# Editing an antibody against ThiS

The target is the sulfur carrier protein ThiS from Bacillales.

Target sequence: MKIHVNGEAAHIPSGVESIVQLLEYYQLDPKMVIVERNRAILEKELYDETMLEEGDSLELVHFVSGG

Starting antibody Fv, with heavy (HC) and light (LC) chains each numbered sequentially: VH: QVQLVQSGAEVKKPGSSVKVSCKASGYTYDDLNIHWVRQAPGQGLEWIGYIITLLDVLEYNQNFKDKATITADESTNTAYMELSSLRSEDTAFYFCARADDFGHYWGQGTTVTVSS VL: DIQLTQSPSSLSASVGDRVTMSCKSSQSLSNFLSPHTYLAWYQQKPGKAPKLLIYWASTLHSGVPSRFSGSGSGTDFTLTISSLQPEDIATYYCHQGLTTWTFGGGTKLEIK

The predicted pose of the binder on its target:
Amino acid sequence: MKIHVNGEAAHIPSGVESIVQLLEYYQLDPKMVIVERNRAILEKELYDETMLEEGDSLELVHFVSGG
Amino acid sequence: QVQLVQSGAEVKKPGSSVKVSCKASGYTYDDLNIHWVRQAPGQGLEWIGYIITLLDVLEYNQNFKDKATITADESTNTAYMELSSLRSEDTAFYFCARADDFGHYWGQGTTVTVSS
Amino acid sequence: DIQLTQSPSSLSASVGDRVTMSCKSSQSLSNFLSPHTYLAWYQQKPGKAPKLLIYWASTLHSGVPSRFSGSGSGTDFTLTISSLQPEDIATYYCHQGLTTWTFGGGTKLEIK
Repeated sequence: MKIHVNGEAAHIPSGVESIVQLLEYYQLDPKMVIVERNRAILEKELYDETMLEEGDSLELVHFVSGG
Repeated sequence: QVQLVQSGAEVKKPGSSVKVSCKASGYTYDDLNIHWVRQAPGQGLEWIGYIITLLDVLEYNQNFKDKATITADESTNTAYMELSSLRSEDTAFYFCARADDFGHYWGQGTTVTVSS
Repeated sequence: DIQLTQSPSSLSASVGDRVTMSCKSSQSLSNFLSPHTYLAWYQQKPGKAPKLLIYWASTLHSGVPSRFSGSGSGTDFTLTISSLQPEDIATYYCHQGLTTWTFGGGTKLEIK
């Protein structure tokens, strides 16, 4: 599956289907990430049920505590 | 630049509670992101937990889950940590701190002394 | 839960010596969206808040003397003081800040 993450093309493995699985694939803690999907902010409660689609455009704003 | 100013030293009896404040000021846009750290006399640094108001994050170190309660008041840009059922082993310095991509900032520390 | 193991717990050295100390993480301190490793080194003097020395494993914090350096990748990290000065007497902590925090147990540095 091909999507865009933070303005860059990404090839996503077939086992990664939901937003929460994508965040885990990137080794991100989902509670520390704001997801904008196709120019709309996605509520955190929807991360586990929102499925990736071919050509999705994601902006991931990830936070760390040790910068 | 961010500054973190904590409330003053506290002397408490066993079984009581204490609430330490941490007021953030400087370049922050309505975003409280505060970690709490304990240091018992002569000991290392222990992470208690943190709150990030923008993300609705509140998490505790498991060792402090029944001891500490972390809250925030965004209107005053102040985080709080309350310690309950105080015992002598809770005698320590308590720091608030923030770390992100822009910098690392520490409060001056608050001494909590628990004695009979 | 990420553990950080520092060694040695204490060391003693002379002014002018090269000093090294170690921090080992139980797991990687990075993610796949950032090029950074979220390990920091702090210096703490008694009665004071910790002072940042190194962040992102090897980046020297502004205003910190160049005799301090950080190195390492993966899970093994080193803080080095190239020429020990009297004012470097302190306890040194490594710290991880991916999301939650962990501190190492500290290395207490004394001057002979």

All structures and binding effects described here are computed predictions, not measurements.

## Step 1: LC F32I/W101S

LC F32 rests against target Y26 and Q27 and shares a backbone hydrogen bond with Y26. LC W101 hydrogen-bonds to the backbone of target S65.

With these edits, the binder likely ranks far below the starting design, which stays. The variant has no reliable modelled pose. Losing aromatic side chains at separate sites may be too much, though either edit could be responsible.

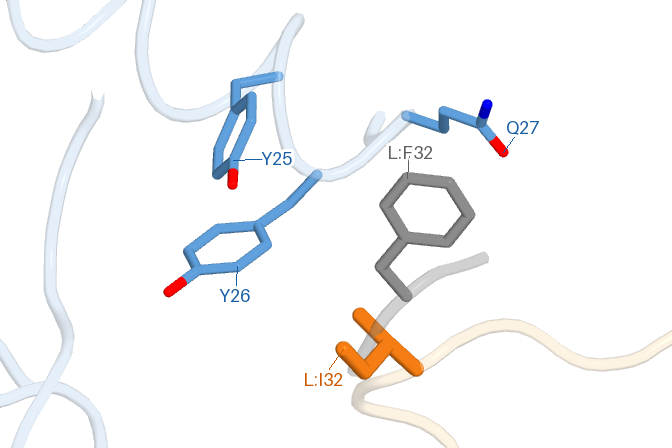
LC F32I near target Y25, Y26 and Q27, with the old side chain gray, the new one orange and the target blue. In every panel, a dashed line is a polar contact in that particular model; a bond that most other predictions lack is treated as absent in the text.

## Step 2: LC S30G

LC S30 only grazes target Q27.

The edited binder is a stronger predicted hit than the starting design and becomes the best design so far. Glycine grazes Q27 too, so contacts don't explain the gain. Its backbone freedom might help the loop settle.

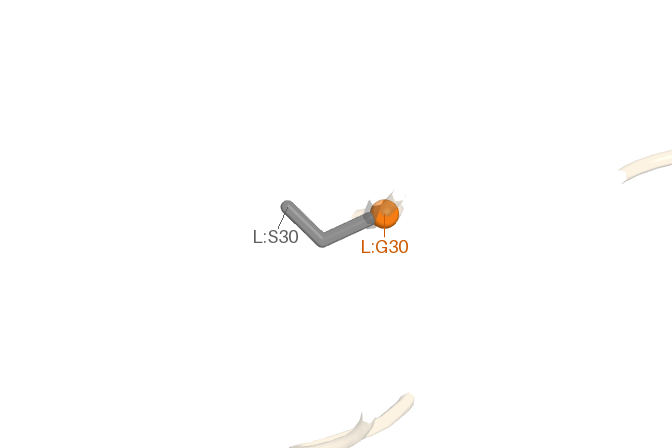
LC S30G, with no target residue close enough to be drawn.

## Step 3: LC L33F/G97R

LC L33 sits against target Y26, L28 and L60. LC G97 makes backbone hydrogen bonds with target S65 and G66.

Following these edits, the binder is expected to bind far less tightly, and both are dropped. No dependable pose emerges. Arginine could crowd the close backbone pairing with the target's C-terminal tail, but this pair cannot isolate that effect.

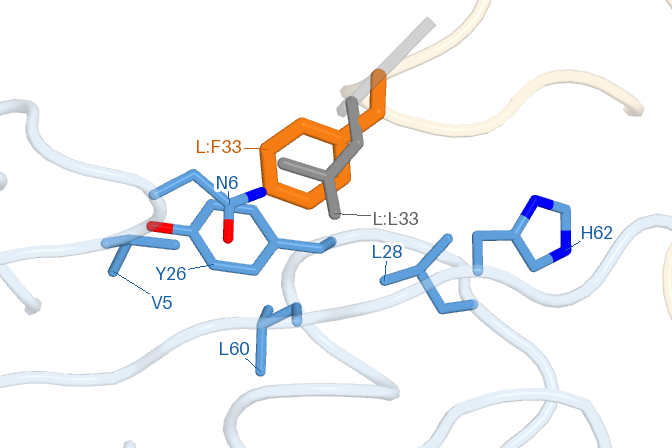
LC L33F among target V5, Y26, L28 and L60.

## Step 4: LC S28M/A40I

LC S28 brushes target Q27, while LC A40 touches G67, the target's last residue.

With this pair, the binder likely ranks far below the best design so far, so neither edit stays. LC M28 finds no lasting contact. LC I40 meets target S65 instead of G67, and LC Y38 loses G67 while LC Y55 picks it up. The branched isoleucine may be displacing the tail.

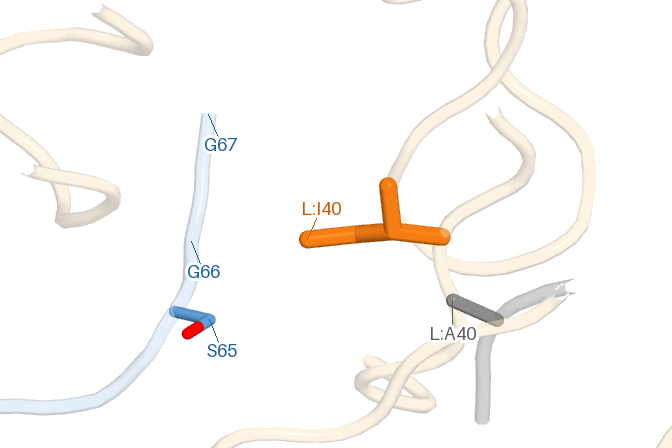
LC A40I beside target S65, G66 and G67.

## Step 5: HC Y50F and LC T99S

HC Y50 leans on target M32. LC T99 touches target D29 and M32, and its backbone hydrogen-bonds to S65.

This binder is a stronger predicted hit than the best design so far, and both edits carry forward. HC F50 now reaches target K31 as well as M32. LC S99 keeps threonine's contacts and adds a hydrogen bond to target D29, although LC L98 loses a backbone bond to S65. Phenylalanine may suit the nonpolar parts of K31 and M32, and serine may aim its hydroxyl more freely. Either could account for the gain.

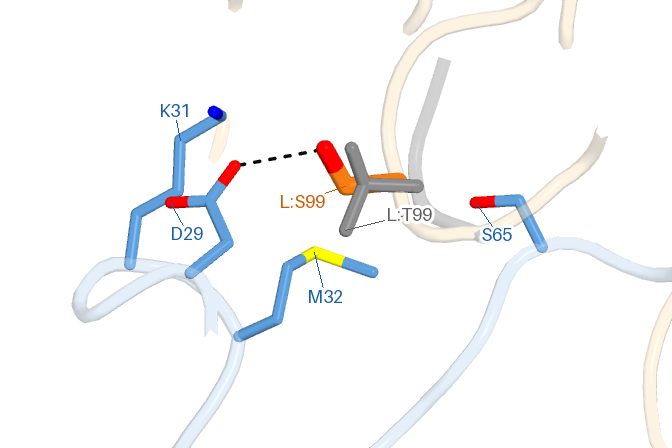
LC T99S near target D29, K31, M32 and S65.

## Step 6: LC S28G/G97S

LC S28 has no persistent target contact at this point, while LC G97 pairs with the backbone of target S65 and G66.

Following these edits, the binder is predicted to bind much less tightly, and both are discarded. LC G28 also lacks a stable contact. LC S97 merely skims target V64 and S65, with the backbone bonds gone. The tail finds other partners, and HC H35 loses its bond to target S65. Together with step 3, this suggests that LC position 97 has little room for any side chain, though neither step tests it alone.

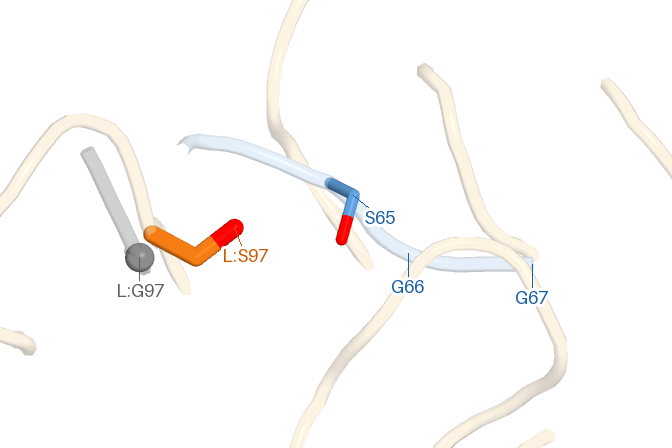
LC G97S beside target S65, G66 and G67.

## Step 7: HC F50L and LC A57K

HC F50 lies against target K31 and M32, and LC A57 is at the fringe of target G67.

With these edits, the binder likely ranks far below the best design so far, which is retained. HC L50 only brushes target M32 and S65, though HC V57 gains contact with M32. LC K57 remains marginal. The likelier cause is that leucine cannot cover the surface the flat ring did.

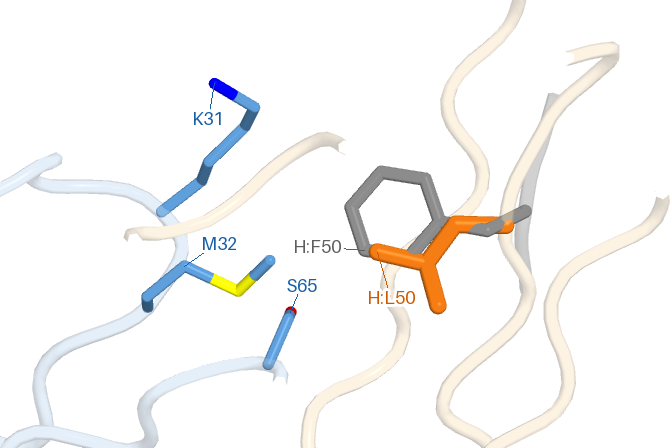
HC F50L near target K31, M32 and S65.

## Step 8: HC L54M and LC L33F

HC L54 now makes only glancing contact with target F63. LC L33 nestles against target Y26, L28 and L60.

The binder with this pair is a stronger predicted hit and takes over as the best design so far. HC M54 settles against target F63. LC F33 keeps leucine's partners and reaches target V5 too, while LC F32 lets go of Q27. Flexible methionine and the larger ring plausibly fill their hydrophobic sites better, though their contributions can't be separated. Since LC L33F is tolerated here, LC G97R becomes the main suspect in step 3.

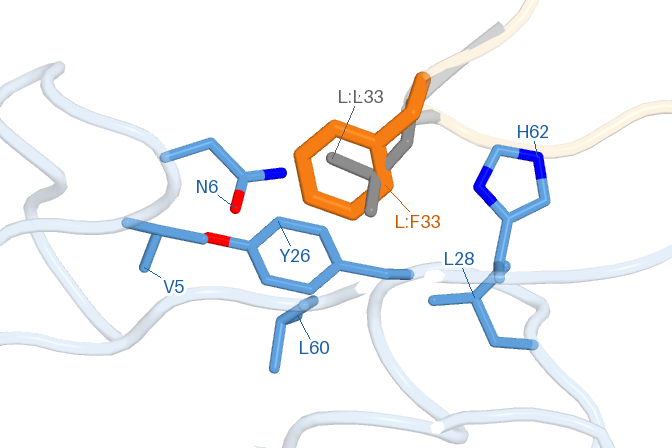
LC L33F among target V5, Y26, L28 and L60.

## Step 9: LC F33A/L98Y

LC F33 covers target V5, Y26, L28 and L60. LC L98 lightly touches target M32 and the stretch from F63 to S65.

Following these edits, the binder is expected to bind far less tightly, so neither is kept. Its pose is too uncertain to read contacts from. Alanine probably leaves the hydrophobic patch unfilled, and the bulky tyrosine may add crowding.

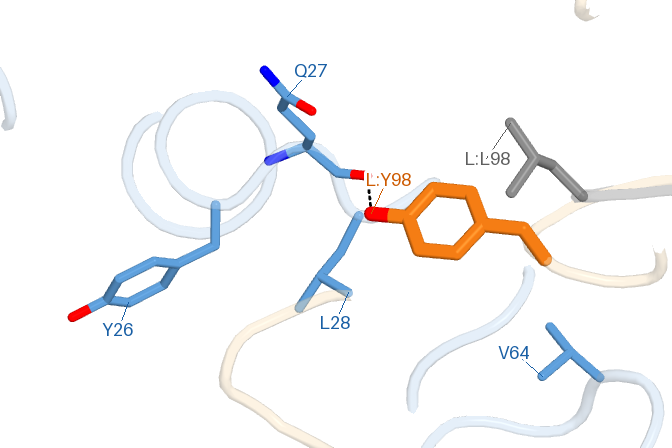
LC L98Y near target Y26, Q27, L28 and V64.

## Step 10: HC D100Y and LC S34Y

HC D100 skims target V64, S65 and G66, and LC S34 skims target H62.

With both tyrosines, the binder likely ranks far below the best design so far, and they are dropped. LC Y34 makes fuller contact with target H62, but HC Y100 stays peripheral and LC Y38 loses target G66. Extra bulk may unsettle the tail, although the contacts explain little of so large a fall.

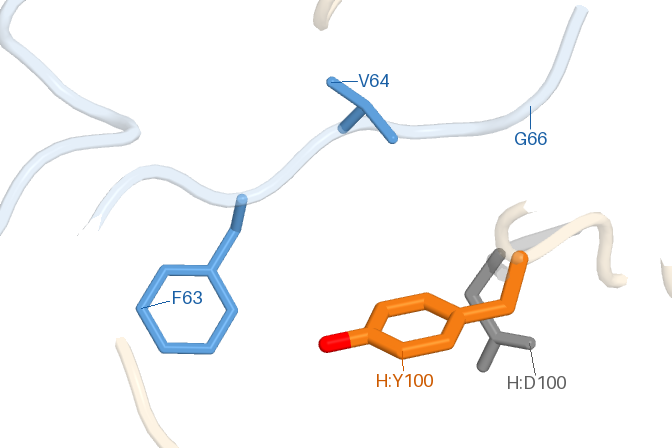
HC D100Y near target F63, V64 and G66.

## Step 11: HC A99G and LC F33N

HC A99 shares a backbone hydrogen bond with target G66, and LC F33 occupies the patch around target Y26 and L28.

This binder is a much weaker predicted hit, leaving the best design so far unchanged. No trustworthy pose is found. Polar asparagine is probably a poor match for that greasy patch, and glycine could also loosen the HC loop that holds the tail.

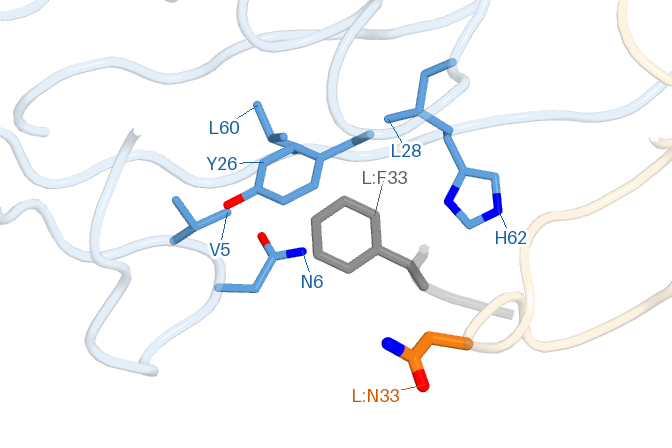
LC F33N, overlaid on the earlier design's pose, among target V5, Y26, L28 and L60.

## Step 12: LC F32L

LC F32 contacts target Y26 through both packing and a backbone hydrogen bond.

Following this edit, the binder is predicted to bind less tightly, so phenylalanine stays. Leucine preserves both interactions and even adds target Q27, so lost contacts aren't the explanation. An aromatic ring may simply fit Y26 better than an aliphatic chain, which would also agree with step 1.

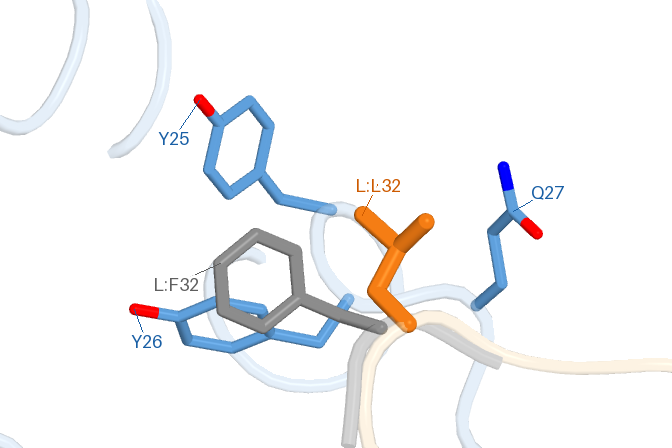
LC F32L near target Y25, Y26 and Q27.

## Step 13: LC N31D/S99N

LC N31 touches target Q27 and L28 and hydrogen-bonds to H62. LC S99 hydrogen-bonds to target D29 and K31, and through its backbone to S65.

With these edits, the binder likely ranks far below the best design so far, and neither is adopted. LC D31 keeps target L28 and H62 but loses Q27, and LC F32 loses its backbone bond to Y26. LC N99 trades the bonds to target D29 and K31 for one to H62. Asparagine may be too long for serine's niche, and the new negative charge may be costly beside target L28.

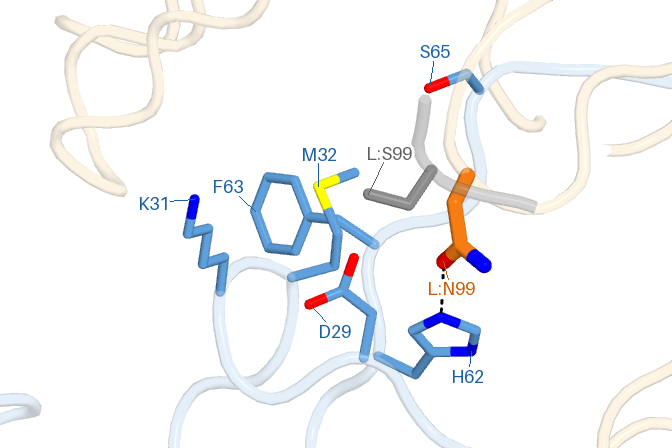
LC S99N near target D29, K31, H62 and S65.

## Step 14: LC F33W/A57Q

LC F33 spans target V5, Y26, L28 and L60, while LC A57 hardly reaches target G67.

The resulting binder is a weaker predicted hit than the best design so far and is set aside. LC W33 keeps target V5 and Y26 and gains N6, but leaves L28 and L60. LC Q57 remains peripheral, and HC H104 and LC Y38 lose some of their contact with the tail. Tryptophan seems too large to sit where phenylalanine does, though the glutamine may contribute.

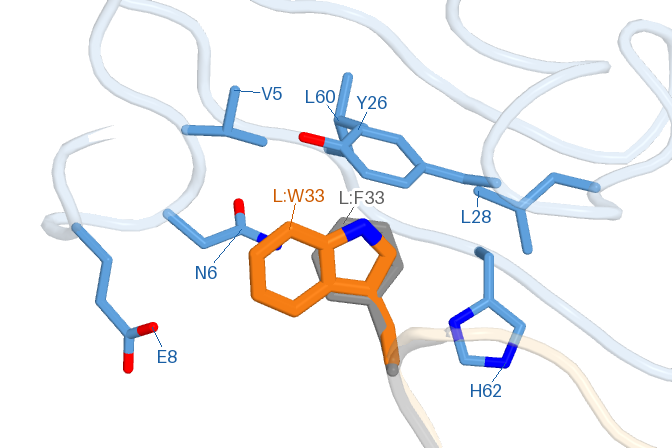
LC F33W near target V5, N6, Y26, L28 and L60.

## Step 15: LC A40Q

LC A40 sits against target G67.

Following this edit, the binder is expected to bind less tightly, so alanine remains. Glutamine hydrogen-bonds to the backbone of target G66, and LC W56 and HC A99 gain tail contacts. However, HC H104 loses target G66 and G67, and LC Y38 loses G66. As with isoleucine in step 4, a larger side chain appears to shift the tail, at a cost the new bonds don't repay.

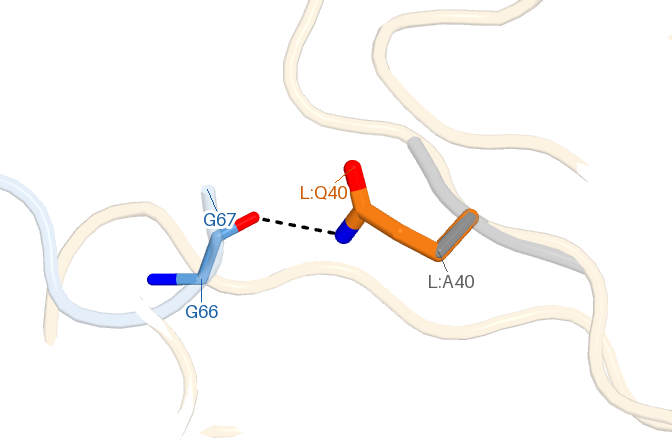
LC A40Q beside target G66 and G67.

## The final design

The best design overall comes from step 8. It carries HC Y50F/L54M and LC S30G/L33F/T99S, has a confidently modelled interface, and is predicted to bind far better than the start.

Final sequence: VH: QVQLVQSGAEVKKPGSSVKVSCKASGYTYDDLNIHWVRQAPGQGLEWIGFIITMLDVLEYNQNFKDKATITADESTNTAYMELSSLRSEDTAFYFCARADDFGHYWGQGTTVTVSS VL: DIQLTQSPSSLSASVGDRVTMSCKSSQSLGNFFSPHTYLAWYQQKPGKAPKLLIYWASTLHSGVPSRFSGSGSGTDFTLTISSLQPEDIATYYCHQGLSTWTFGGGTKLEIK

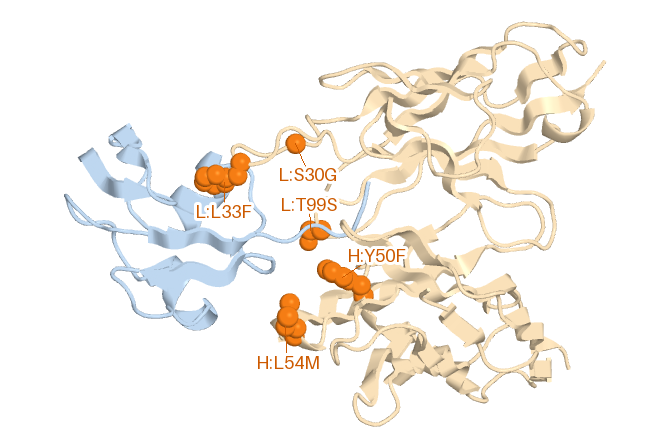
The final complex, with the target pale blue, the binder pale orange and the side chains that differ from the start as orange spheres.

## What ThiS wants from a binder

The predictions favor a snug channel for the target's S65–G67 tail. LC G97 and HC A99 pair with its backbone, HC H35 and LC W101 hydrogen-bond to S65, and LC Y38 and HC H104 lie alongside. Keep glycine at LC 97 and alanine at LC 40, since every design that enlarged either was predicted to do worse.

On the hydrophobic surfaces, the predictions favor a well-sized fit: phenylalanine at LC 33 for target V5, Y26, L28 and L60, at LC 32 for target Y26, and at HC 50 for target K31 and M32. HC M54 and L55 cover target F63. Designs with a tiny, polar or oversized residue at LC 33, or an aliphatic one at LC 32 or HC 50, all fared worse, though mostly alongside a second edit.

Around target D29 and K31, the predictions favor a small hydroxyl at LC 99, with HC E59 supplying a salt bridge to K31. Glycine is preferred at LC 30, perhaps for loop shape. Avoid adding bulk near the tail just to gain a contact, because the modelled tail tends to give up existing ones in exchange.